User: Which surface of the DUF3870 domain-containing protein from Clostridia does this minibinder cover?

Target: MKRMDGRILVGGSAKPPKEVTVYQTMTVQLLIDTETNCIVETNFNLLSPLTQACLEELVNGYCLNDSLEPLFKEIKEKICLSTTGALIRAIKNAVERYKERALNLD

Starting binder: SPLTFEEYMKIFKELYEQLIAAKSKEEAERVWAEFADIFDEASDKFINDTKKSREIEKTLDEFLDEFKKRLEKFQ

Backbone model:
Amino acid sequence: MKRMDGRILVGGSAKPPKEVTVYQTMTVQLLIDTETNCIVETNFNLLSPLTQACLEELVNGYCLNDSLEPLFKEIKEKICLSTTGALIRAIKNAVERYKERALNLD
Amino acid sequence: SPLTFEEYMKIFKELYEQLIAAKSKEEAERVWAEFADIFDEASDKFINDTKKSREIEKTLDEFLDEFKKRLEKFQ
């Protein structure tokens, strides 16, 4: 089974305006199973390995058939960083790109 | 937060006008810091409303473009 079988990769970005430099961009990549609409793999650029691992545990396996609200609530409760809002917005933007692609193909 | 989406958008407009009127680097930075706090608040509140969230994020792009111009002006 190849990584991309039945899956697509989407990306999303957001800026954390409270950081020292306003030019940093938080970027996420989501590998999504198009048959189940569940997130298979998650990667964030510019995160420590610990932060990446924690976010993977929260995000991997989440199914997009339902609202993202429970996922975002859990991230806010468990990931207490100045960049948390931007991380959530990056995920939202990636999921929106996935849903917009699906609408255009149907 | 008791603020409506329309009240947030009005605040963003007022802060944008303050940014354009800023007379020093320090004043522009103060306006940016206030914008950043209110942006995070609004973004969190409307994260699940696709249209409103996109409009809020658009204000960040516009504010950042102008902020860069003001900083270059004040070098």
């Amino acid at each position: 089974m190849k990584r991309m079988d039945g899956r697509i990769l989407v990306g999303g970005s957001a800026k954390p305006p409270k950081e020292v430099t306003v030019y940093q961009t938080m970027t996420v990549q989501l590998l999504i199973d198009t048959e189940t609409n569940c997130i298979v793999e998650t990667n964030f650029n510019l995160l420590s390995p610990l932060t990446q691992a924690c976010l993977e545990e929260l995000v991997n396996g989440y199914c997009l058939n339902d609202s993202l609200e429970p996922l975002f609530k859990e991230i806010k409760e468990k990931i207490c960083l100045s960049t948390t809002g931007a991380l959530i917005r990056a995920i939202k933007n990636a999921v929106e790109r996935y849903k917009e692609r699906a609408l255009n193909l149907d | 937060s008791p603020l409506t989406f329309e009240e947030y958008m009005k605040i963003f407009k007022e802060l944008y006008e303050q940014l354009i009127a800023a007379k020093s680097k320090e004043e522009a930075e103060r306006v940016w810091a206030e914008f950043a706090d209110i942006f995070d608040e609004a973004s969190d509140k409307f994260i699940n409303d696709t249209k409103k969230s996109r409009e809020i994020e658009k204000t960040l792009d516009e504010f950042l473009d102008e902020f860069k111009k003001r900083l270059e002006k004040f070098q």

Advisor: It covers a target loop carrying K15, P17 and K18, and a helical face where F72 and I88 lie among charged residues such as E69, R89, K92 and E96. The binder uses its second and third helices and the loop between them. All structures and binding effects here are computed predictions, not experimental findings.

User: Binder D40 forms a salt bridge with target K18, while N48 rests on target E69 and K68 grazes target Y23. Does D40Y with N48Y and K68E bind more firmly than the starting design?

Advisor: No, it is predicted to bind less firmly. The mutant has no reliable placement, so its contacts are unknown. Losing the acid beside K18 may contribute.

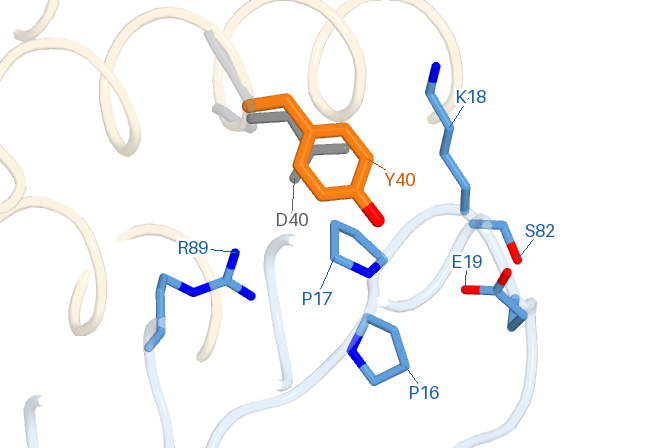
D40Y is shown near target P17, K18 and R89, with the old side chain gray, the new one orange and target residues blue. Each close-up shows one of several predicted models, with close polar atoms joined by dashes; the description keeps to bonds found in a majority of the models.

User: Binder A36 sits against target P17, and S43 hydrogen-bonds to target R89. Do A36W and S43Q strengthen or weaken the complex?

Advisor: They weaken it greatly in the prediction, leaving the binding geometry uncertain. Both enlarge small side chains facing the target, so crowding is plausible.

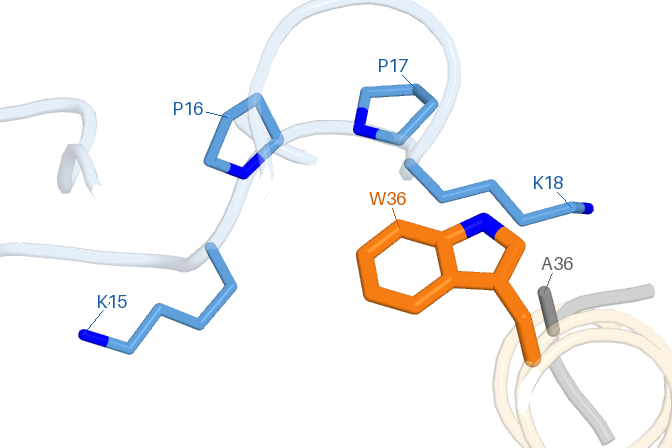
A36W is shown beside target K15, P16, P17 and K18.

User: Binder D37 pairs with target K18. E57 leans on target R89, pairs with K92 and hydrogen-bonds to N93. Is D37Q with E57W an improvement or a regression?

Advisor: A large predicted regression, with no dependable pose. Both mutations remove a negative charge facing a lysine, which may be the cost.

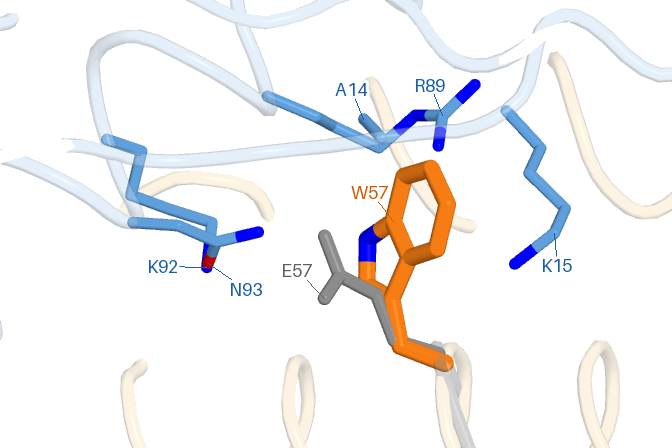
E57W is overlaid on the earlier pose near target R89, K92 and N93.

User: Binder F39 packs against target P17 and R89, and L60 brushes those and K15. Should I worry about F39L with L60K?

Advisor: Yes, binding is predicted to worsen sharply, and the placement is unresolved. Leucine may cover the proline less well than an aromatic ring, and the new lysine could repel K15 and R89.

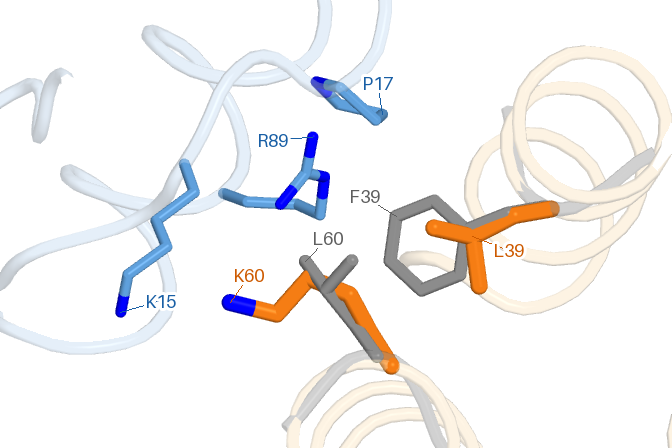
F39L and L60K are overlaid on the earlier pose near target K15, P17 and R89.

User: Binder A36 touches target P17, T50 touches target E96, and R54 forms salt bridges with target E96 and E100. Do A36L, T50K and R54K damage the interface?

Advisor: Yes, predicted binding suffers badly, and no convincing arrangement emerges. Crowding at position 36 is again a suspect, though it isn't tested alone.

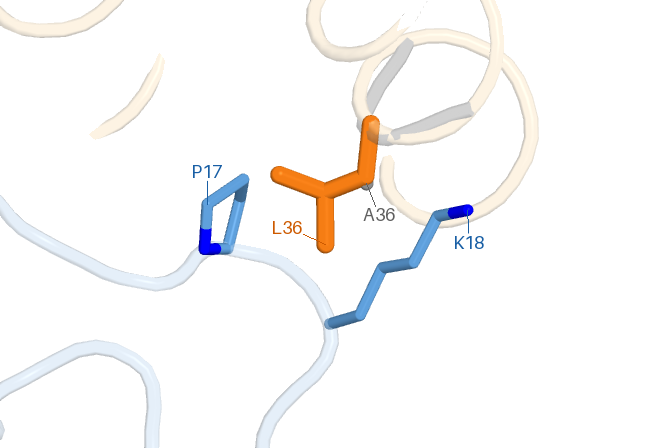
A36L is overlaid on the earlier pose beside target P17 and K18.

User: What about R54A with E57Q? Binder R54 reaches target E96 and E100, and E57 meets target R89, K92 and N93. Is the target held more firmly?

Advisor: No, the predicted hold is weaker, and the pose is doubtful. Glutamine keeps glutamate's shape without its charge, which could matter beside K92, but R54A changes things too.

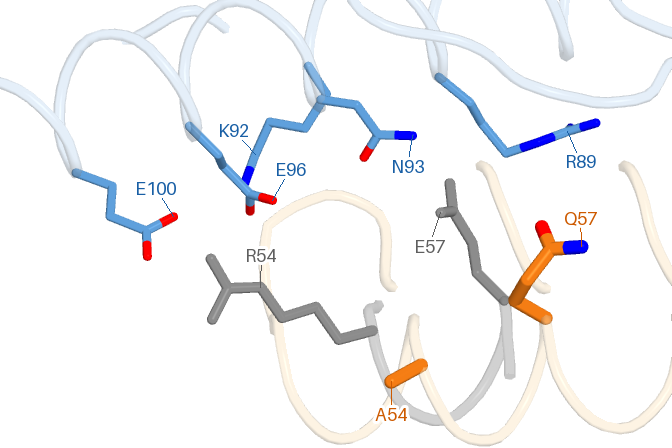
E57Q and R54A are shown with target R89, K92, N93, E96 and E100.

User: Binder F39 lies on target P17 and R89, E57 pairs with target K92, and K68 skims target Y23. Do F39L, E57S and K68R strengthen or weaken the complex?

Advisor: The modelled complex is much weaker, with no trustworthy contacts to read. Losing the ring at 39 or the acid at 57 would fit the earlier mutants, so the starting design remains the incumbent.

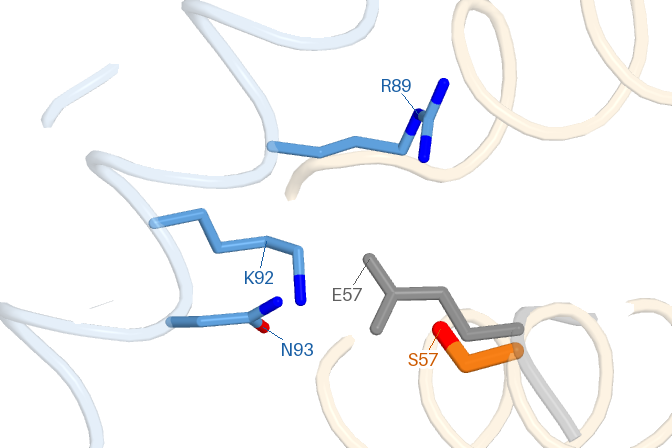
E57S is overlaid on the earlier pose near target R89, K92 and N93.

User: Binder N48, in the loop, touches target E69, and R54 pairs with target E96 and E100. Is N48M with R54V an improvement or a regression?

Advisor: A large predicted improvement, making this the incumbent. M48 packs against target L68, E69 and F72, while V54 makes no lasting contact. Target K92 trades its hydrogen bond with binder S53 for bonds with T50 and the I47 backbone.

Flexible, nonpolar methionine probably suits the L68 and F72 patch better than asparagine or the rigid tyrosine tried earlier, though neither mutation is isolated. The R54 salt bridges appear dispensable.

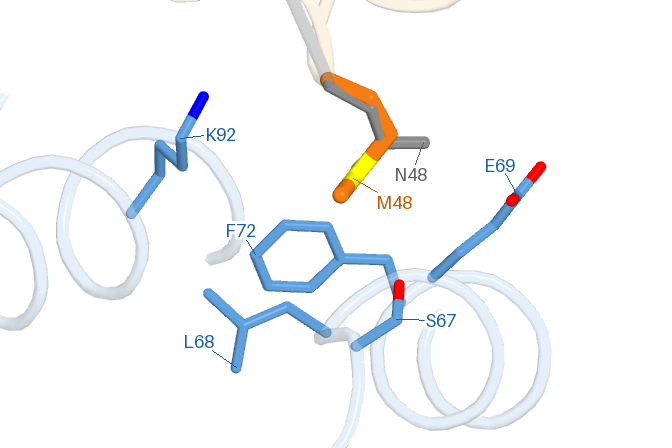
N48M is shown with target L68, E69, F72 and K92.

User: Binder A36 meets target P17, D37 pairs with target K18, and S43 bonds to target R89. Could A36M, D37W and S43W wreck binding?

Advisor: Yes, predicted binding falls far below the incumbent's, and the docking is unclear. Added bulk may keep the second helix from seating, and an acid facing K18 is gone.

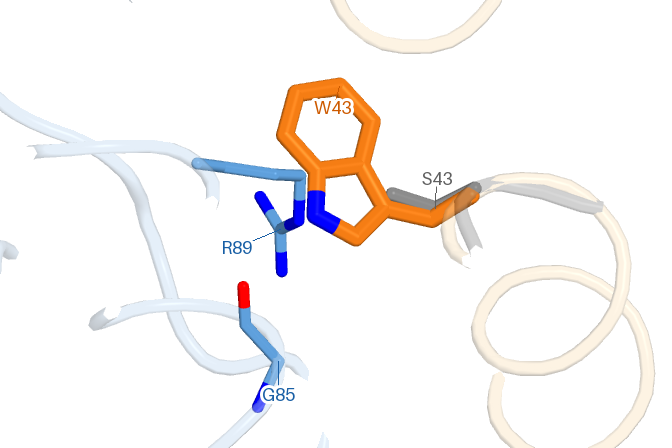
S43W is overlaid on the earlier pose near target G85 and R89.

User: Binder F39 contacts target P17 and R89, and L64 rests on target K15. Does F39Y with L64V harm the interface?

Advisor: Yes, predicted binding suffers heavily. Y39 keeps both contacts and adds a hydrogen bond to R89, which also gains a salt bridge with binder D40. V64 only grazes K15. Valine's shorter reach and poorer fit in helices may contribute, but the contacts don't explain so large a drop.

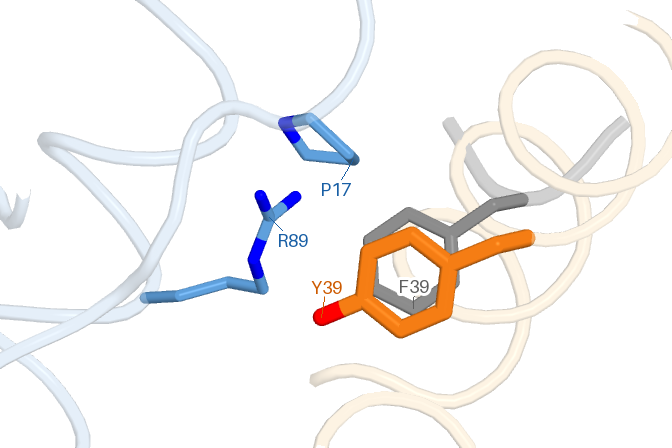
F39Y is shown with target P17 and R89.

User: Suppose F39Y, at that same P17 and R89 site, comes with D40M and D61Y. Binder D40 and D61 pair with target K18 and K15, respectively. Is binding firmer?

Advisor: No, it is expected to be far weaker, and the mutant can't be placed with confidence. Stripping acids from beside the loop's lysines is a plausible cause.

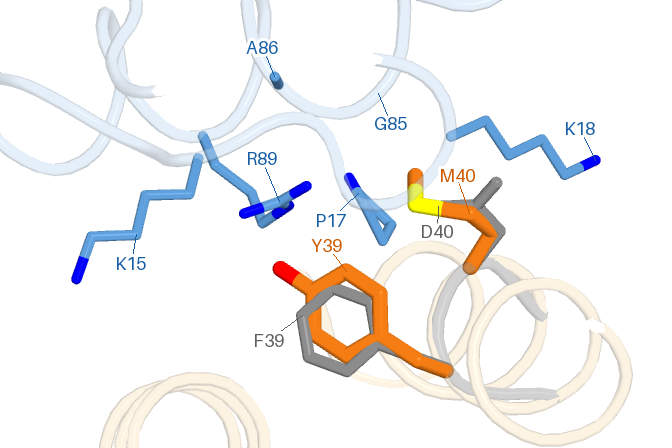
D40M and F39Y are overlaid on the earlier pose near target K15, P17, K18 and R89.

User: Binder D40 has that salt bridge to target K18, and S43 its hydrogen bond to target R89. Do D40E and S43A strengthen or weaken the complex?

Advisor: They strengthen it in the prediction, and both join the incumbent. E40 lies along target P17 and K18 and forms a salt bridge with R89, which A43 touches lightly. Glutamate probably helps by keeping the charge while adding reach. Alanine may leave room that glutamine and tryptophan would fill.

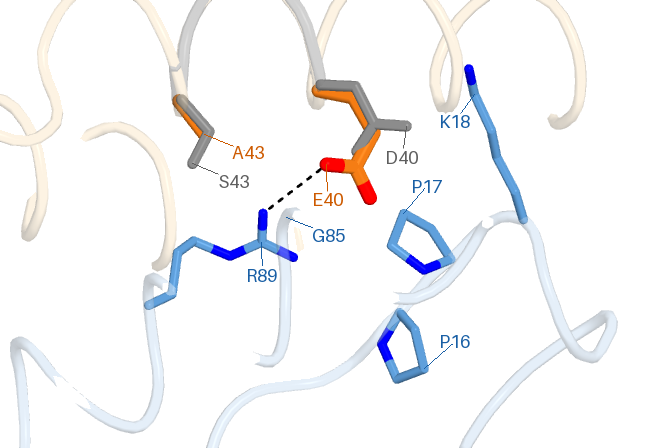
D40E and S43A are shown with target P17, K18, G85 and R89.

User: Binder D37 pairs with target K18, L60 skims target K15 and P17, and F67 brushes target T21. Is D37Y with L60W and F67M an improvement or a regression?

Advisor: A severe predicted regression, without a credible pose. Every replacement of D37 has lost its charge and fared badly, though always in company. Tryptophan at 60 could also crowd the target loop.

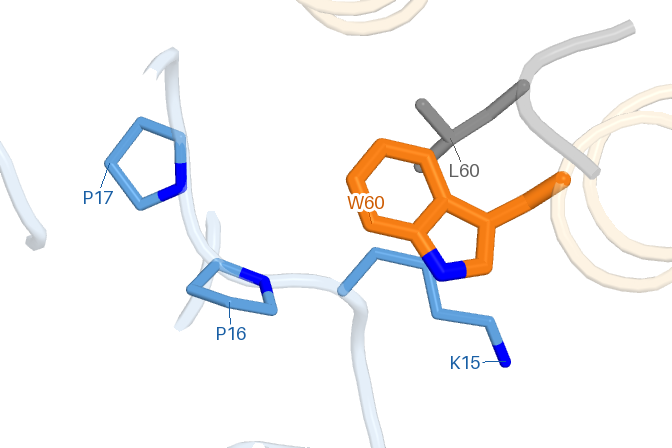
L60W is shown beside target K15, P16 and P17.

User: Binder F39 sits on target P17 and R89, I56 has no persistent target contact, and F67 grazes target T21. Should F39Y, I56L and F67H worry me?

Advisor: No, they are predicted to enhance binding and are all carried forward. Y39 packs on P17, L56 stays clear of the target, and H67 brushes target Y23. Elsewhere, binder A43 settles against target R89, D44 meets target K76, and E57 hydrogen-bonds to target N93 while losing a salt bridge with R89.

A subtle reseating of the helices may be responsible. F39Y also appears in much weaker mutants, so tyrosine can't simply take the credit.

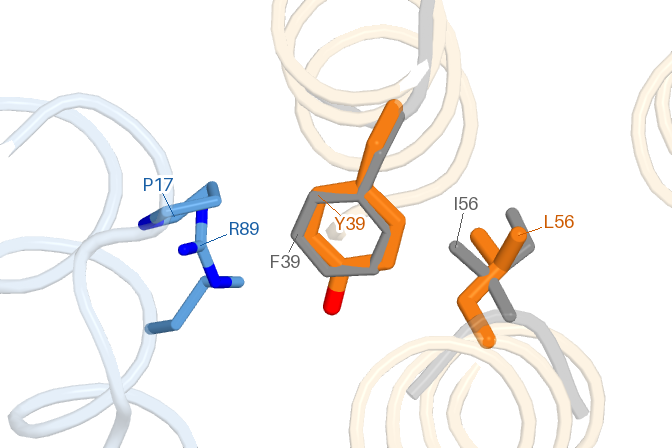
F39Y and I56L are shown with target P17 and R89.

User: Binder W32 packs against target P17 and V22 and hydrogen-bonds to the P17 backbone. L3 and T59 have no regular target partners. Do L3K, W32Y and T59V damage the interface?

Advisor: No, predicted binding holds about level, so the incumbent stays. Y32 loses V22 but keeps the packing and hydrogen bond with P17, which may be what matters. K3 and V59 remain off the interface.

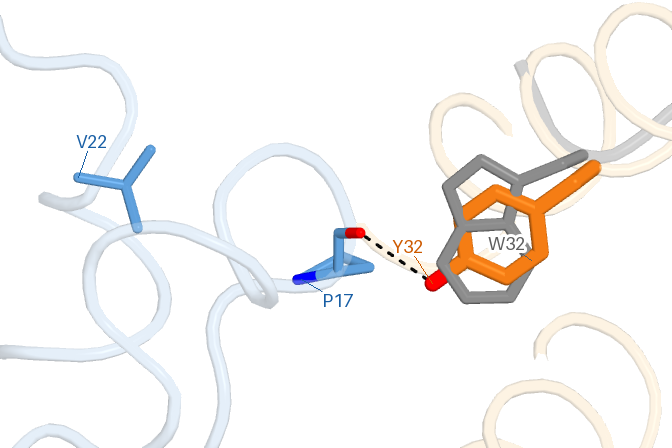
W32Y is shown with target P17 and V22.

User: And W32Y, at that P17 and V22 site, with L64I? Binder L64 now contacts target K15, V22 and Y23. Is the target bound more firmly?

Advisor: No, about as firmly in the prediction, and the incumbent is unchanged. Y32 keeps its backbone bond and packs against target P17 and V20. I64 retains only K15, and binder D44 stops packing against target K76. The lost packing seems to count for little.

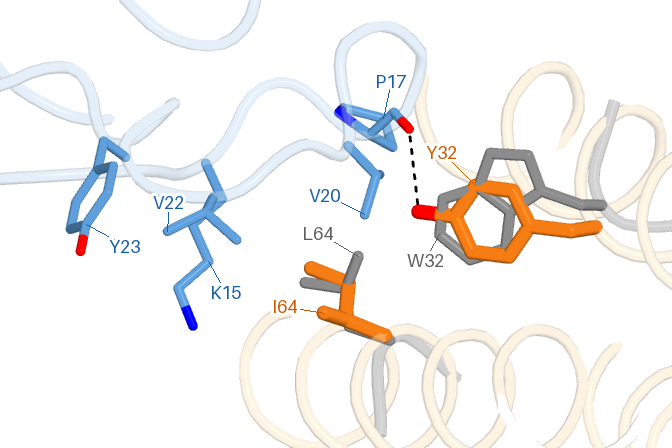
W32Y and L64I are shown with target K15, P17, V20, V22 and Y23.

User: Binder E40 lies along target P17 and K18 and pairs with R89, while D44 pairs with target K76. Do E40H and D44W strengthen or weaken the complex?

Advisor: They weaken the modelled complex drastically, and its geometry becomes uncertain. Both remove acids facing basic residues, the likeliest explanation.

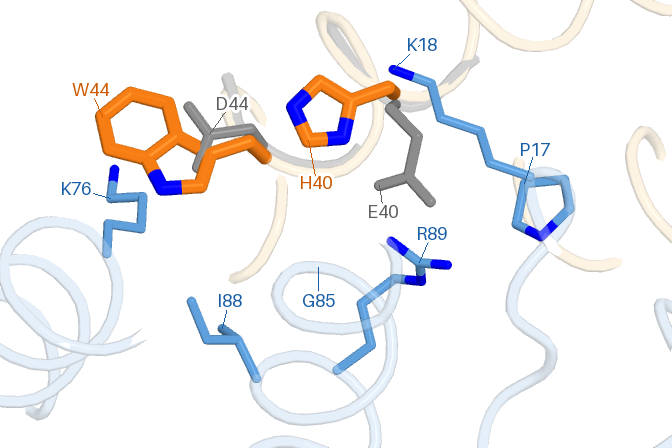
E40H and D44W are overlaid on the earlier pose near target P17, K18, K76 and R89.

User: Which design comes out best overall?

Advisor: The incumbent carrying F39Y, D40E, S43A, N48M, R54V, I56L and F67H. It is predicted to bind far better than the start, with a confidently modelled interface.

Final binder: SPLTFEEYMKIFKELYEQLIAAKSKEEAERVWAEFADIYEEAADKFIMDTKKSVELEKTLDEFLDEHKKRLEKFQ

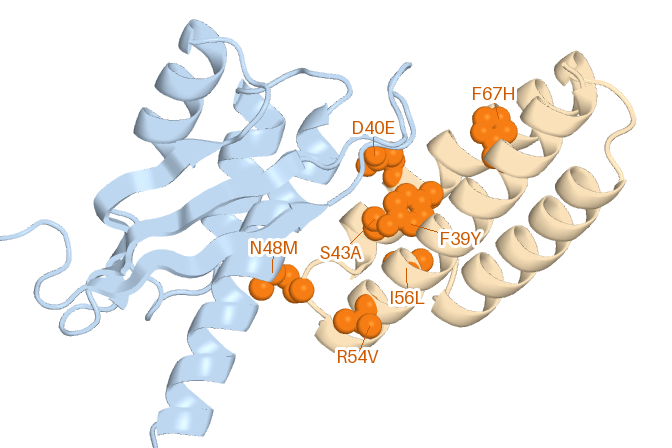
The final complex shows the target in pale blue, the binder in pale orange and side chains that differ from the start as orange spheres.

User: So what does this target want from a binder?

Advisor: The predictions favor nonpolar packing supported by acids. Around target P17, they favor an aromatic hydrogen-bond donor at binder position 32, either tryptophan or tyrosine, and an aromatic ring at 39. In the binder's loop, I47 covers target F72 and I88, and methionine suits position 48 beside target L68 and F72. Binder T50 and the I47 backbone bond to target K92, while L60 and L64 lie against target K15, with isoleucine tolerated at 64.

The favored acids are binder D37, E40, D44 and D61, facing target K18, R89, K76 and K15 respectively, plus E57 beside target N93. Position 54 needs no charge.

The predictions argue against removing those acids, enlarging the alanines at 36 and 43, or putting lysine or tryptophan at 60. Since every mutant combines changes, these preferences are inferences.